Researcher: The target is the histidine-specific methyltransferase EgtD from the PVC group.

Target sequence: MLIGIDLQKDVSVIEAAYNDGEGVTAAFNLNMLARINRELDGNFNLNRFEHQANYNDIEHRIEITIQSLQEQTVQVGDHAIEFAAGEEILTEYSHKYTIEGFAEFAETYGFSLHHHWTDSQNYFGVLHLVVEGATS

Starting minibinder: QSREELIYEIGELFLDAMENDDSKAVDLARKKKKELRKLAVEKNLDLDSFRVVRVKVKYDGKPIVVIFNLNAI

The two are predicted to dock like this:
Amino acid sequence: MLIGIDLQKDVSVIEAAYNDGEGVTAAFNLNMLARINRELDGNFNLNRFEHQANYNDIEHRIEITIQSLQEQTVQVGDHAIEFAAGEEILTEYSHKYTIEGFAEFAETYGFSLHHHWTDSQNYFGVLHLVVEGATS
Amino acid sequence: QSREELIYEIGELFLDAMENDDSKAVDLARKKKKELRKLAVEKNLDLDSFRVVRVKVKYDGKPIVVIFNLNAI
Repeated sequence: MLIGIDLQKDVSVIEAAYNDGEGVTAAFNLNMLARINRELDGNFNLNRFEHQANYNDIEHRIEITIQSLQEQTVQVGDHAIEFAAGEEILTEYSHKYTIEGFAEFAETYGFSLHHHWTDSQNYFGVLHLVVEGATS
Repeated sequence: QSREELIYEIGELFLDAMENDDSKAVDLARKKKKELRKLAVEKNLDLDSFRVVRVKVKYDGKPIVVIFNLNAI
């Protein structure tokens, strides 16, 4: 099997990728609120929320939240949800790997790393994993 | 270009990296992955459904499974 993984890199590079100038990551994150509005009869006003992405250098992961910009109440179906100004909703963690660290992790599940390839900046890796004890 | 076409193209680029020992295919796969994210936002698609993408690409007459996380960068 071939698996793509995101590699560890400078904190500033990671945070810039999750806070891109085109706002694609912010839109991707905030889409959770739009989905709640559509699917669960929510009334989130997305203009009153902001994408946040901060790297946790202890856990080696980006921590992605949606921050309420003001005190507000949102209805979701029959439920009223109150938000304080600055209150954050955790939406995602995304772990960043080393090739060696991922290979050790995969080995605990019975996979051997046979080969890998990275992009020119070493930000992304493609790993060829094979069931341990199998060849080719 | 459809979502399914982009997913298959990313899978083919992973396979190209393996078959040709070509890190340039990884550069292209990363760019296509970003394009797929942009499409998902434009289509207002469910993020949880696209968090882990799995595709089978044809390799020497048999499938190889390609896996990547759409939310990871």

Modeller: All structures and outcomes here are computed predictions, and none is confirmed by experiment.

Researcher: What happens with K38P, L70N and I73T together in the binder?

Modeller: The calculation strongly disfavors them, and no reliable pose emerges. In the baseline, the best design so far, Lys38 forms a salt bridge with the target's Glu22, Leu70 rests on target Phe28, and Ile73 on target Ala17 and Tyr18. Proline may disrupt the binder's second helix, and the other substitutions sacrifice hydrophobic surface, but their effects cannot be separated.

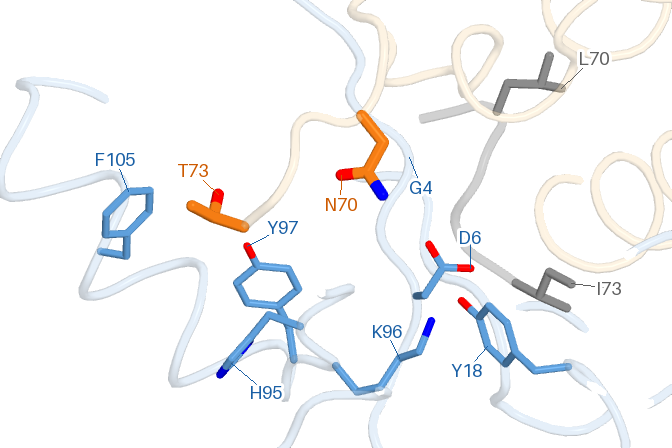
I73T and L70N laid onto the earlier pose near target Asp6, Tyr18 and Lys96, with old side chains gray, new ones orange and target residues blue. In every panel, a dashed line is a polar contact in that particular model; the discussion ignores those that don't recur across predictions.

Researcher: And V65T?

Modeller: The modelled interface is essentially unchanged, so the baseline stays. Valine and threonine both pair with the target's Leu2 through backbone hydrogen bonds, which probably explains why a similarly shaped polar side chain is tolerated in this strand.

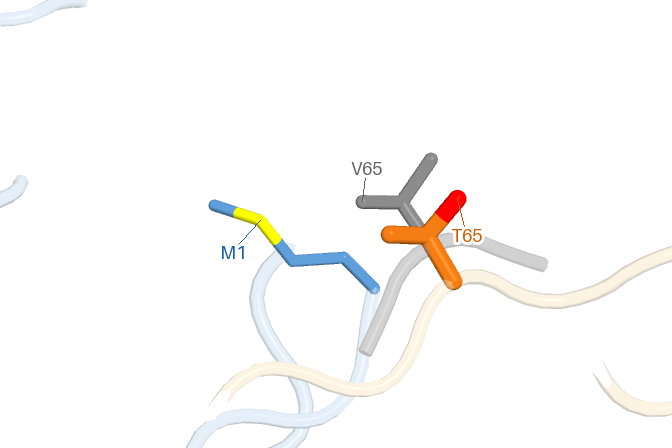
V65T beside target Met1.

Researcher: What about L70V?

Modeller: The calculation has no real preference. The shorter valine loses leucine's contact with target Phe28, suggesting that this loop contact contributes little.

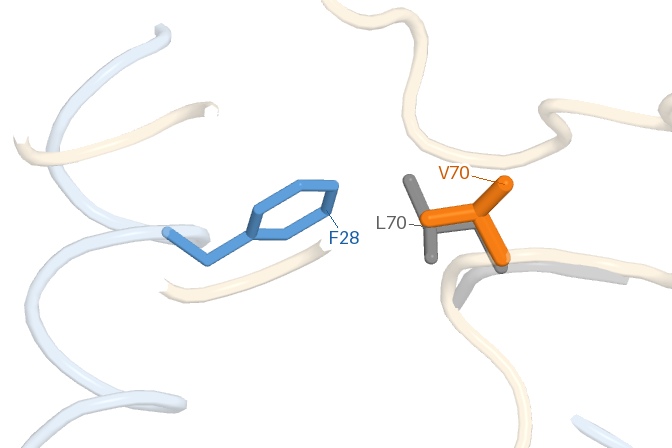
L70V with target Phe28.

Researcher: How do D21V and L70I fare?

Modeller: The modelled interface deteriorates sharply, leaving no dependable pose. Binder Asp21 hydrogen-bonds to target Trp117, which a valine side chain cannot do. Since position 70 tolerates valine, D21V is the likelier cause, though it is not tested alone.

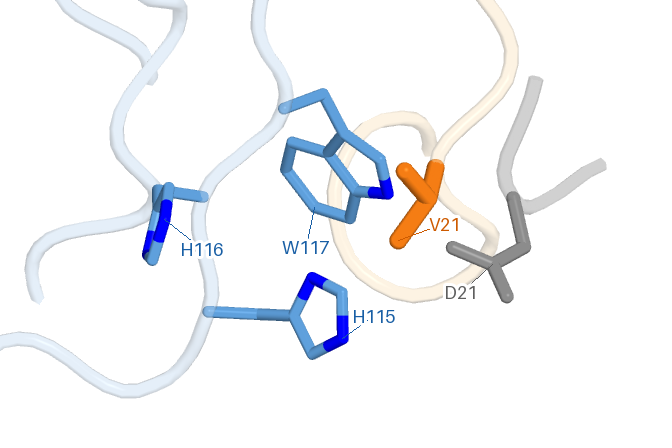
D21V laid onto the earlier pose near target His115, His116 and Trp117.

Researcher: What does D22P do?

Modeller: It is heavily disfavored, and the binder's placement becomes uncertain. Its Asp22 only grazes target Trp117, so contacts don't explain this. Proline might distort the loop joining the binder's first two helices.

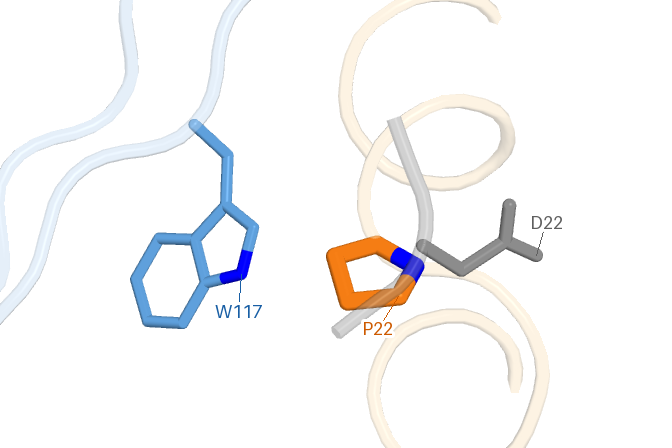
D22P near target Trp117.

Researcher: Suppose we combine K38W, V65M and V66W.

Modeller: The modelled interface deteriorates greatly. Trp38 still touches target Val24 but gives up lysine's salt bridge to target Glu22. Met65 keeps the backbone pairing with target Leu2, and Trp66 lies against that leucine as valine does. The lost charge pair or the added bulk could be responsible.

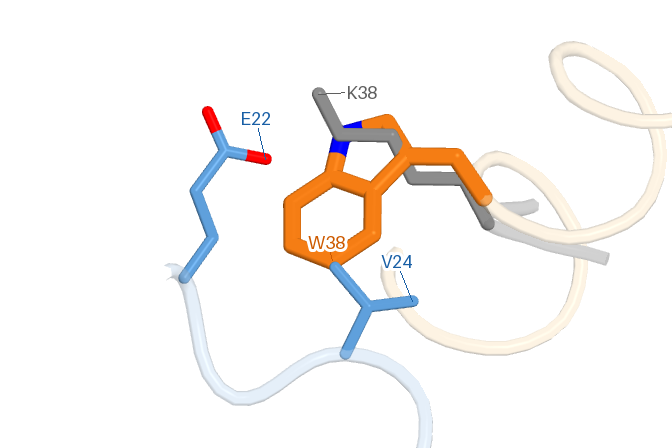
K38W with target Glu22 and Val24.

Researcher: And F14Q with V41Y?

Modeller: That pair is strongly disfavored, with no trustworthy pose. Phe14, in the binder's first helix, covers the target's Leu2, Gly4, Phe124 and Val126, a nonpolar patch that seems ill suited to glutamine. Tyrosine may also crowd the spot where Val41 meets target Ala27 and Phe28.

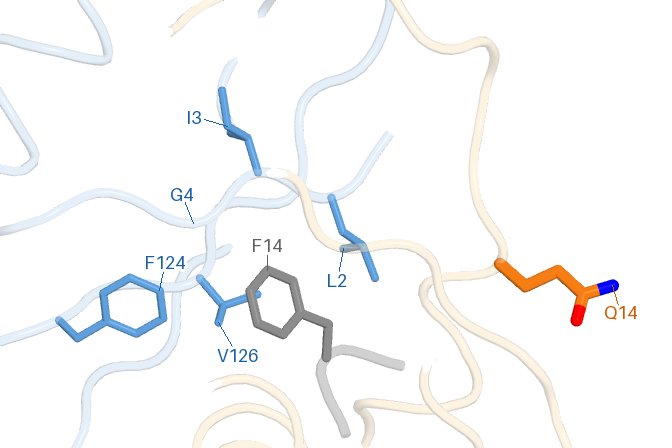
F14Q laid onto the earlier pose among target Leu2, Gly4, Phe124 and Val126.

Researcher: What about L70F?

Modeller: The modelled interface holds about level. Phenylalanine keeps leucine's contact with target Phe28, while the binder's Asp48 loses its salt bridge to target Arg35. Neither a smaller nor a larger hydrophobic residue offers a clear gain, so Leu70 stays.

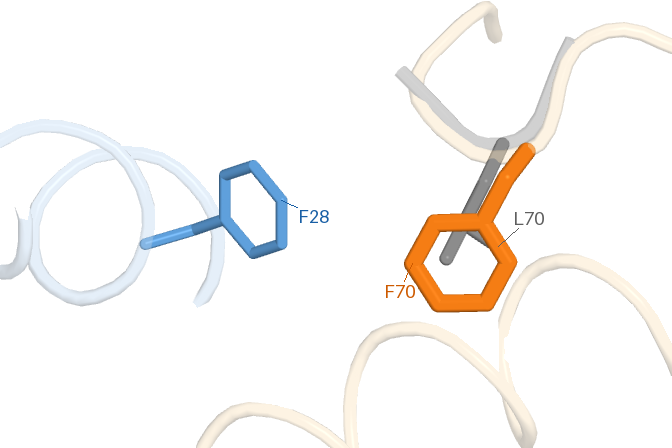
L70F against target Phe28.

Researcher: How does V26L turn out?

Modeller: The calculation disfavors it severely and finds no convincing pose. Val26, in the binder's second helix, nestles among target Trp117, Thr118, Asp119 and Val126. Leucine is also hydrophobic but reaches farther, so I infer a snug site where shape matters.

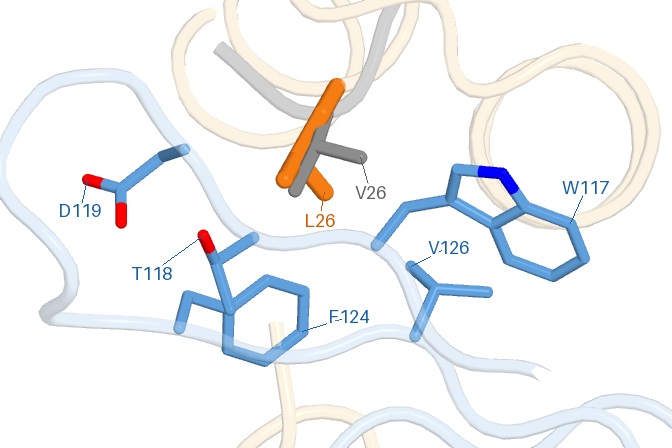
V26L laid onto the earlier pose among target Trp117, Thr118, Asp119, Phe124 and Val126.

Researcher: And A72K?

Modeller: The modelled interface deteriorates. Like alanine, lysine touches target Asp6, but it forms no salt bridge there. Binder contacts with target Ala27, Arg35 and Phe28 also thin out, so the long side chain may unsettle the fit without compensation.

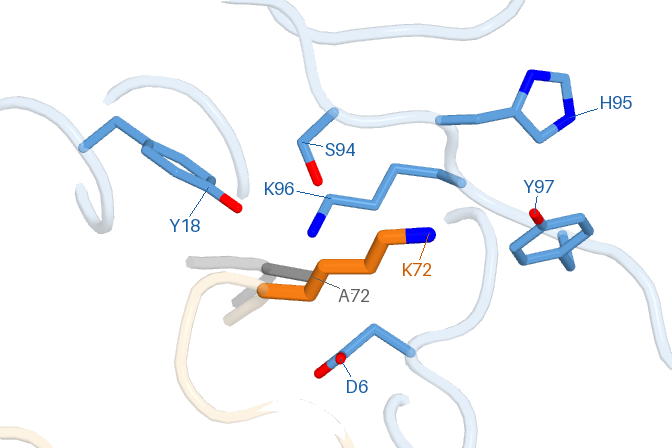
A72K near target Asp6, Tyr18, Lys96 and Tyr97.

Researcher: What comes of D21H with D46N?

Modeller: The calculation is indifferent, and the baseline stands. His21 keeps the hydrogen bond to target Trp117 and also leans on it, while Asn46 trades a salt bridge with target Arg35 for a hydrogen bond. Retaining polar partners may be enough, although binder Ala17 loses Trp117, and gains could be masking losses.

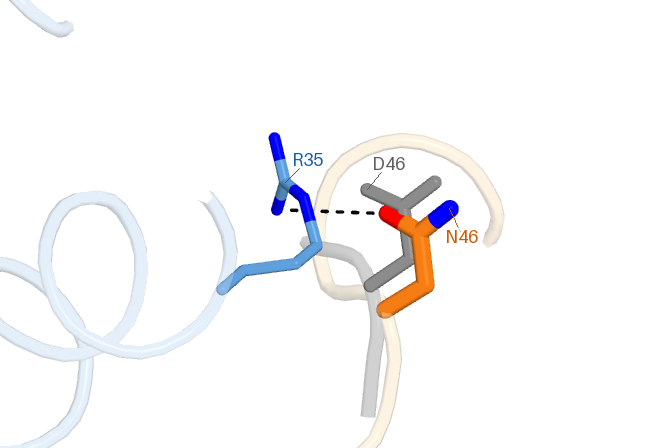
D46N beside target Arg35.

Researcher: What about D27L and I67L?

Modeller: The modelled interface deteriorates badly, and the pose becomes unreliable. Despite the like charge of target Asp119 nearby, binder Asp27 hydrogen-bonds to target Ser120, which leucine's side chain cannot do. Binder Ile67 pairs its backbone with target Leu2 and Gly4, and leucine generally suits strands less well. Either substitution could be the cause.

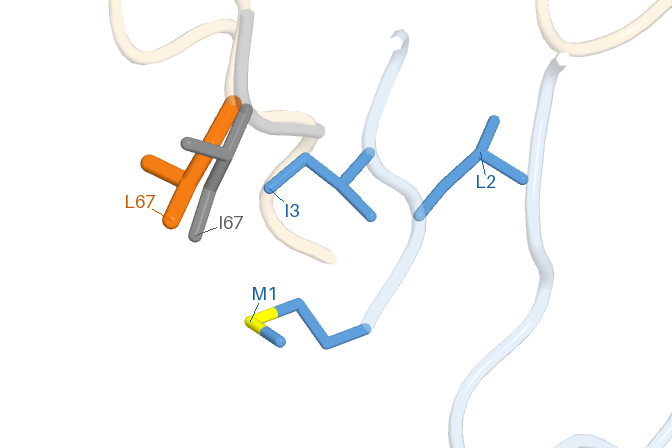
I67L beside target Met1, Leu2 and Ile3.

Researcher: And R37Y?

Modeller: It is strongly disfavored, with no settled pose. Arg37, in the binder's second helix, hydrogen-bonds to target Thr25 and lies against target Phe28. Tyrosine apparently cannot take over in these surroundings, but the contacts don't show why.

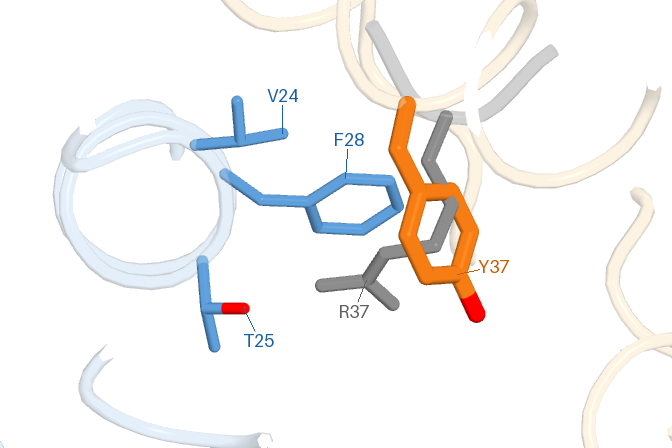
R37Y laid onto the earlier pose near target Val24, Thr25 and Phe28.

Researcher: How do A17G, D22I and A72R do together?

Modeller: The calculation disfavors them, and the pose shifts. Ile22 reaches well beyond aspartate, covering target residues including Trp117, Phe124 and Val126, and Arg72 leaves target Asp6 to hydrogen-bond with target Tyr97. However, Gly17 loses alanine's hold on Trp117, and binder Phe14 leaves target Leu2, Gly4 and Phe124. The new packing seems a poor trade for the old.

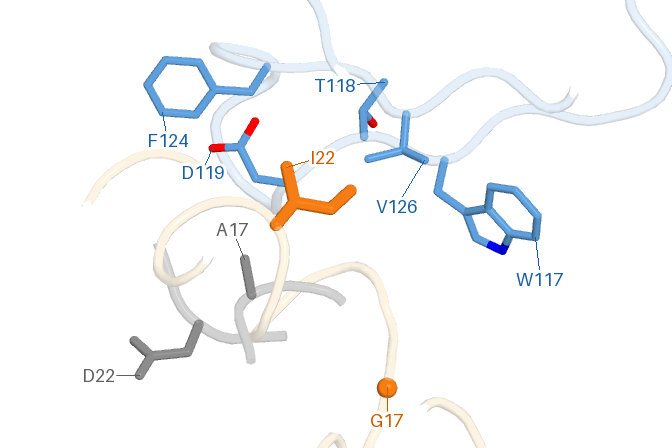
D22I and A17G near target Trp117, Phe124 and Val126, with the old binder laid onto the new pose.

Researcher: What about A72P?

Modeller: The modelled interface improves, and this design becomes the baseline. Where alanine touches target Asp6, proline rests on Ala17 and Tyr18 in a target helix. Binder Asn71 now hydrogen-bonds to Asp6, and binder Arg30 to target Gln121, although some contacts elsewhere lapse. A compact, rigid ring may position the binder's tail in a way that lysine and arginine do not.

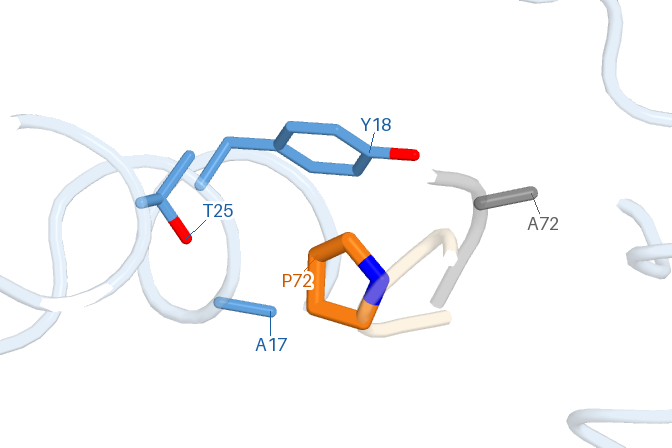
A72P with target Ala17, Tyr18 and Thr25, with the old binder laid onto the new pose.

Researcher: What happens on adding S23N, R37F and V41A?

Modeller: The calculation favors them, and all are carried forward. Asn23 keeps serine's hydrogen bond to the backbone of target Thr118 and also touches target Trp117. Phe37 gives up arginine's hydrogen bond but spreads over target Val24, Thr25 and Phe28. Ala41 stays on Phe28 and gains a backbone hydrogen bond to target Asn31.

The contrast with R37Y could reflect tyrosine's hydroxyl, room freed by Ala41, or the changed baseline. No substitution can take the credit alone.

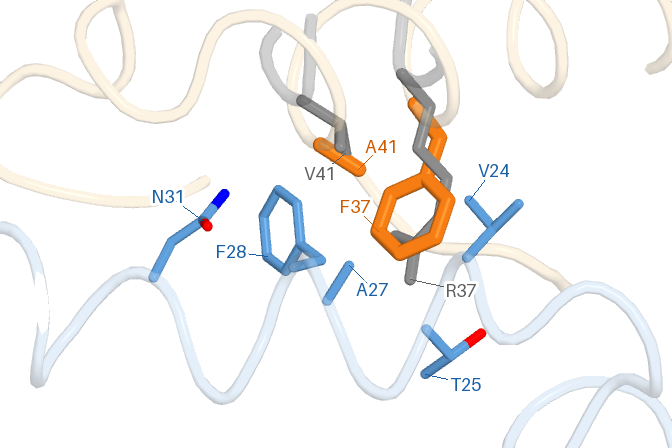
R37F and V41A with target Val24, Thr25, Ala27, Phe28 and Asn31.

Researcher: And N44G with L47S?

Modeller: The modelled interface improves, giving a new baseline. Gly44 largely drops asparagine's contact with target Asn31, and Ser47 meets target Glu92 where leucine meets target Phe28. Between them, binder Leu45 gains a backbone hydrogen bond to Asn31, and binder Asp46 settles against target Asn31 and Met32. Smaller residues may let this loop reseat, though their separate roles are unknown.

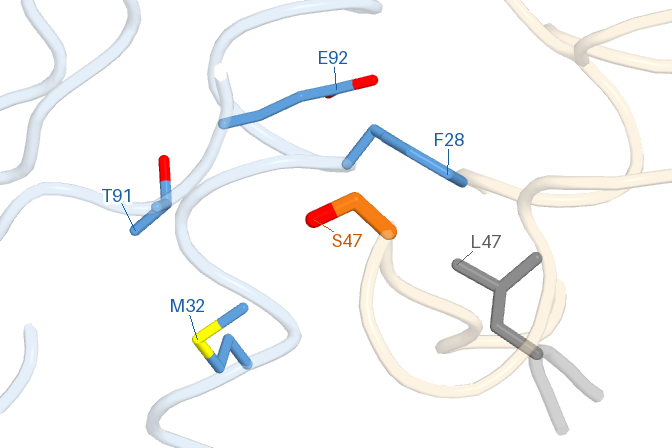
L47S near target Phe28, Met32, Thr91 and Glu92, with the old binder laid onto the new pose.

Researcher: Which design is best overall?

Modeller: This last one, carrying S23N, R37F, V41A, N44G, L47S and A72P. The calculation strongly favors it over the start and predicts its interface confidently.

Final sequence: QSREELIYEIGELFLDAMENDDNKAVDLARKKKKELFKLAAEKGLDSDSFRVVRVKVKYDGKPIVVIFNLNPI

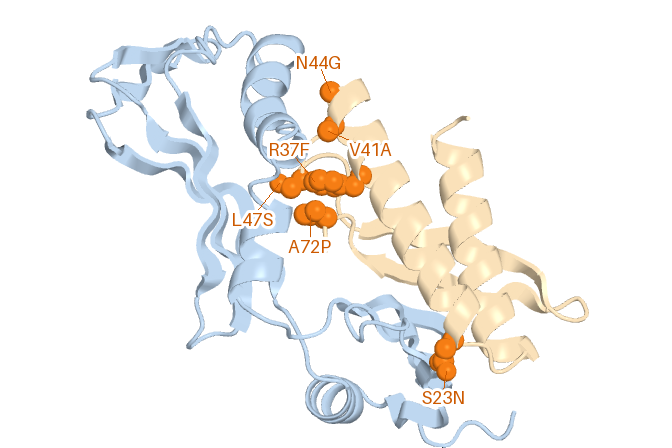
The whole final complex, with the target pale blue, the binder pale orange and side chains that differ from the start as orange spheres.

Researcher: What does this target want from a binder?

Modeller: The predictions favor hydrophobic side chains fitted to its sheet: binder Phe14 over target Leu2, Phe124 and Val126, and a compact Val26 beside target Trp117. They retain backbone pairing from binder positions 65 and 67 to the target's first strand. Around that core, the favored designs keep hydrogen-bonding side chains at binder positions 21, 23 and 27, and Lys38 opposite target Glu22.

Against the target's helices, they favor proline at binder position 72 and, as combinations, Phe37 with Ala41 and Asn23, and Gly44 with Ser47. Position 70 tolerates hydrophobic residues of different sizes.

The substitutions to avoid, by these predictions, are proline at 22, leucine at 26, lysine at 72 and tyrosine alone at 37. Removing the aromatic ring at 14 or the polar groups at 21, 27 and 38 also looks risky, though that evidence comes only from combined substitutions.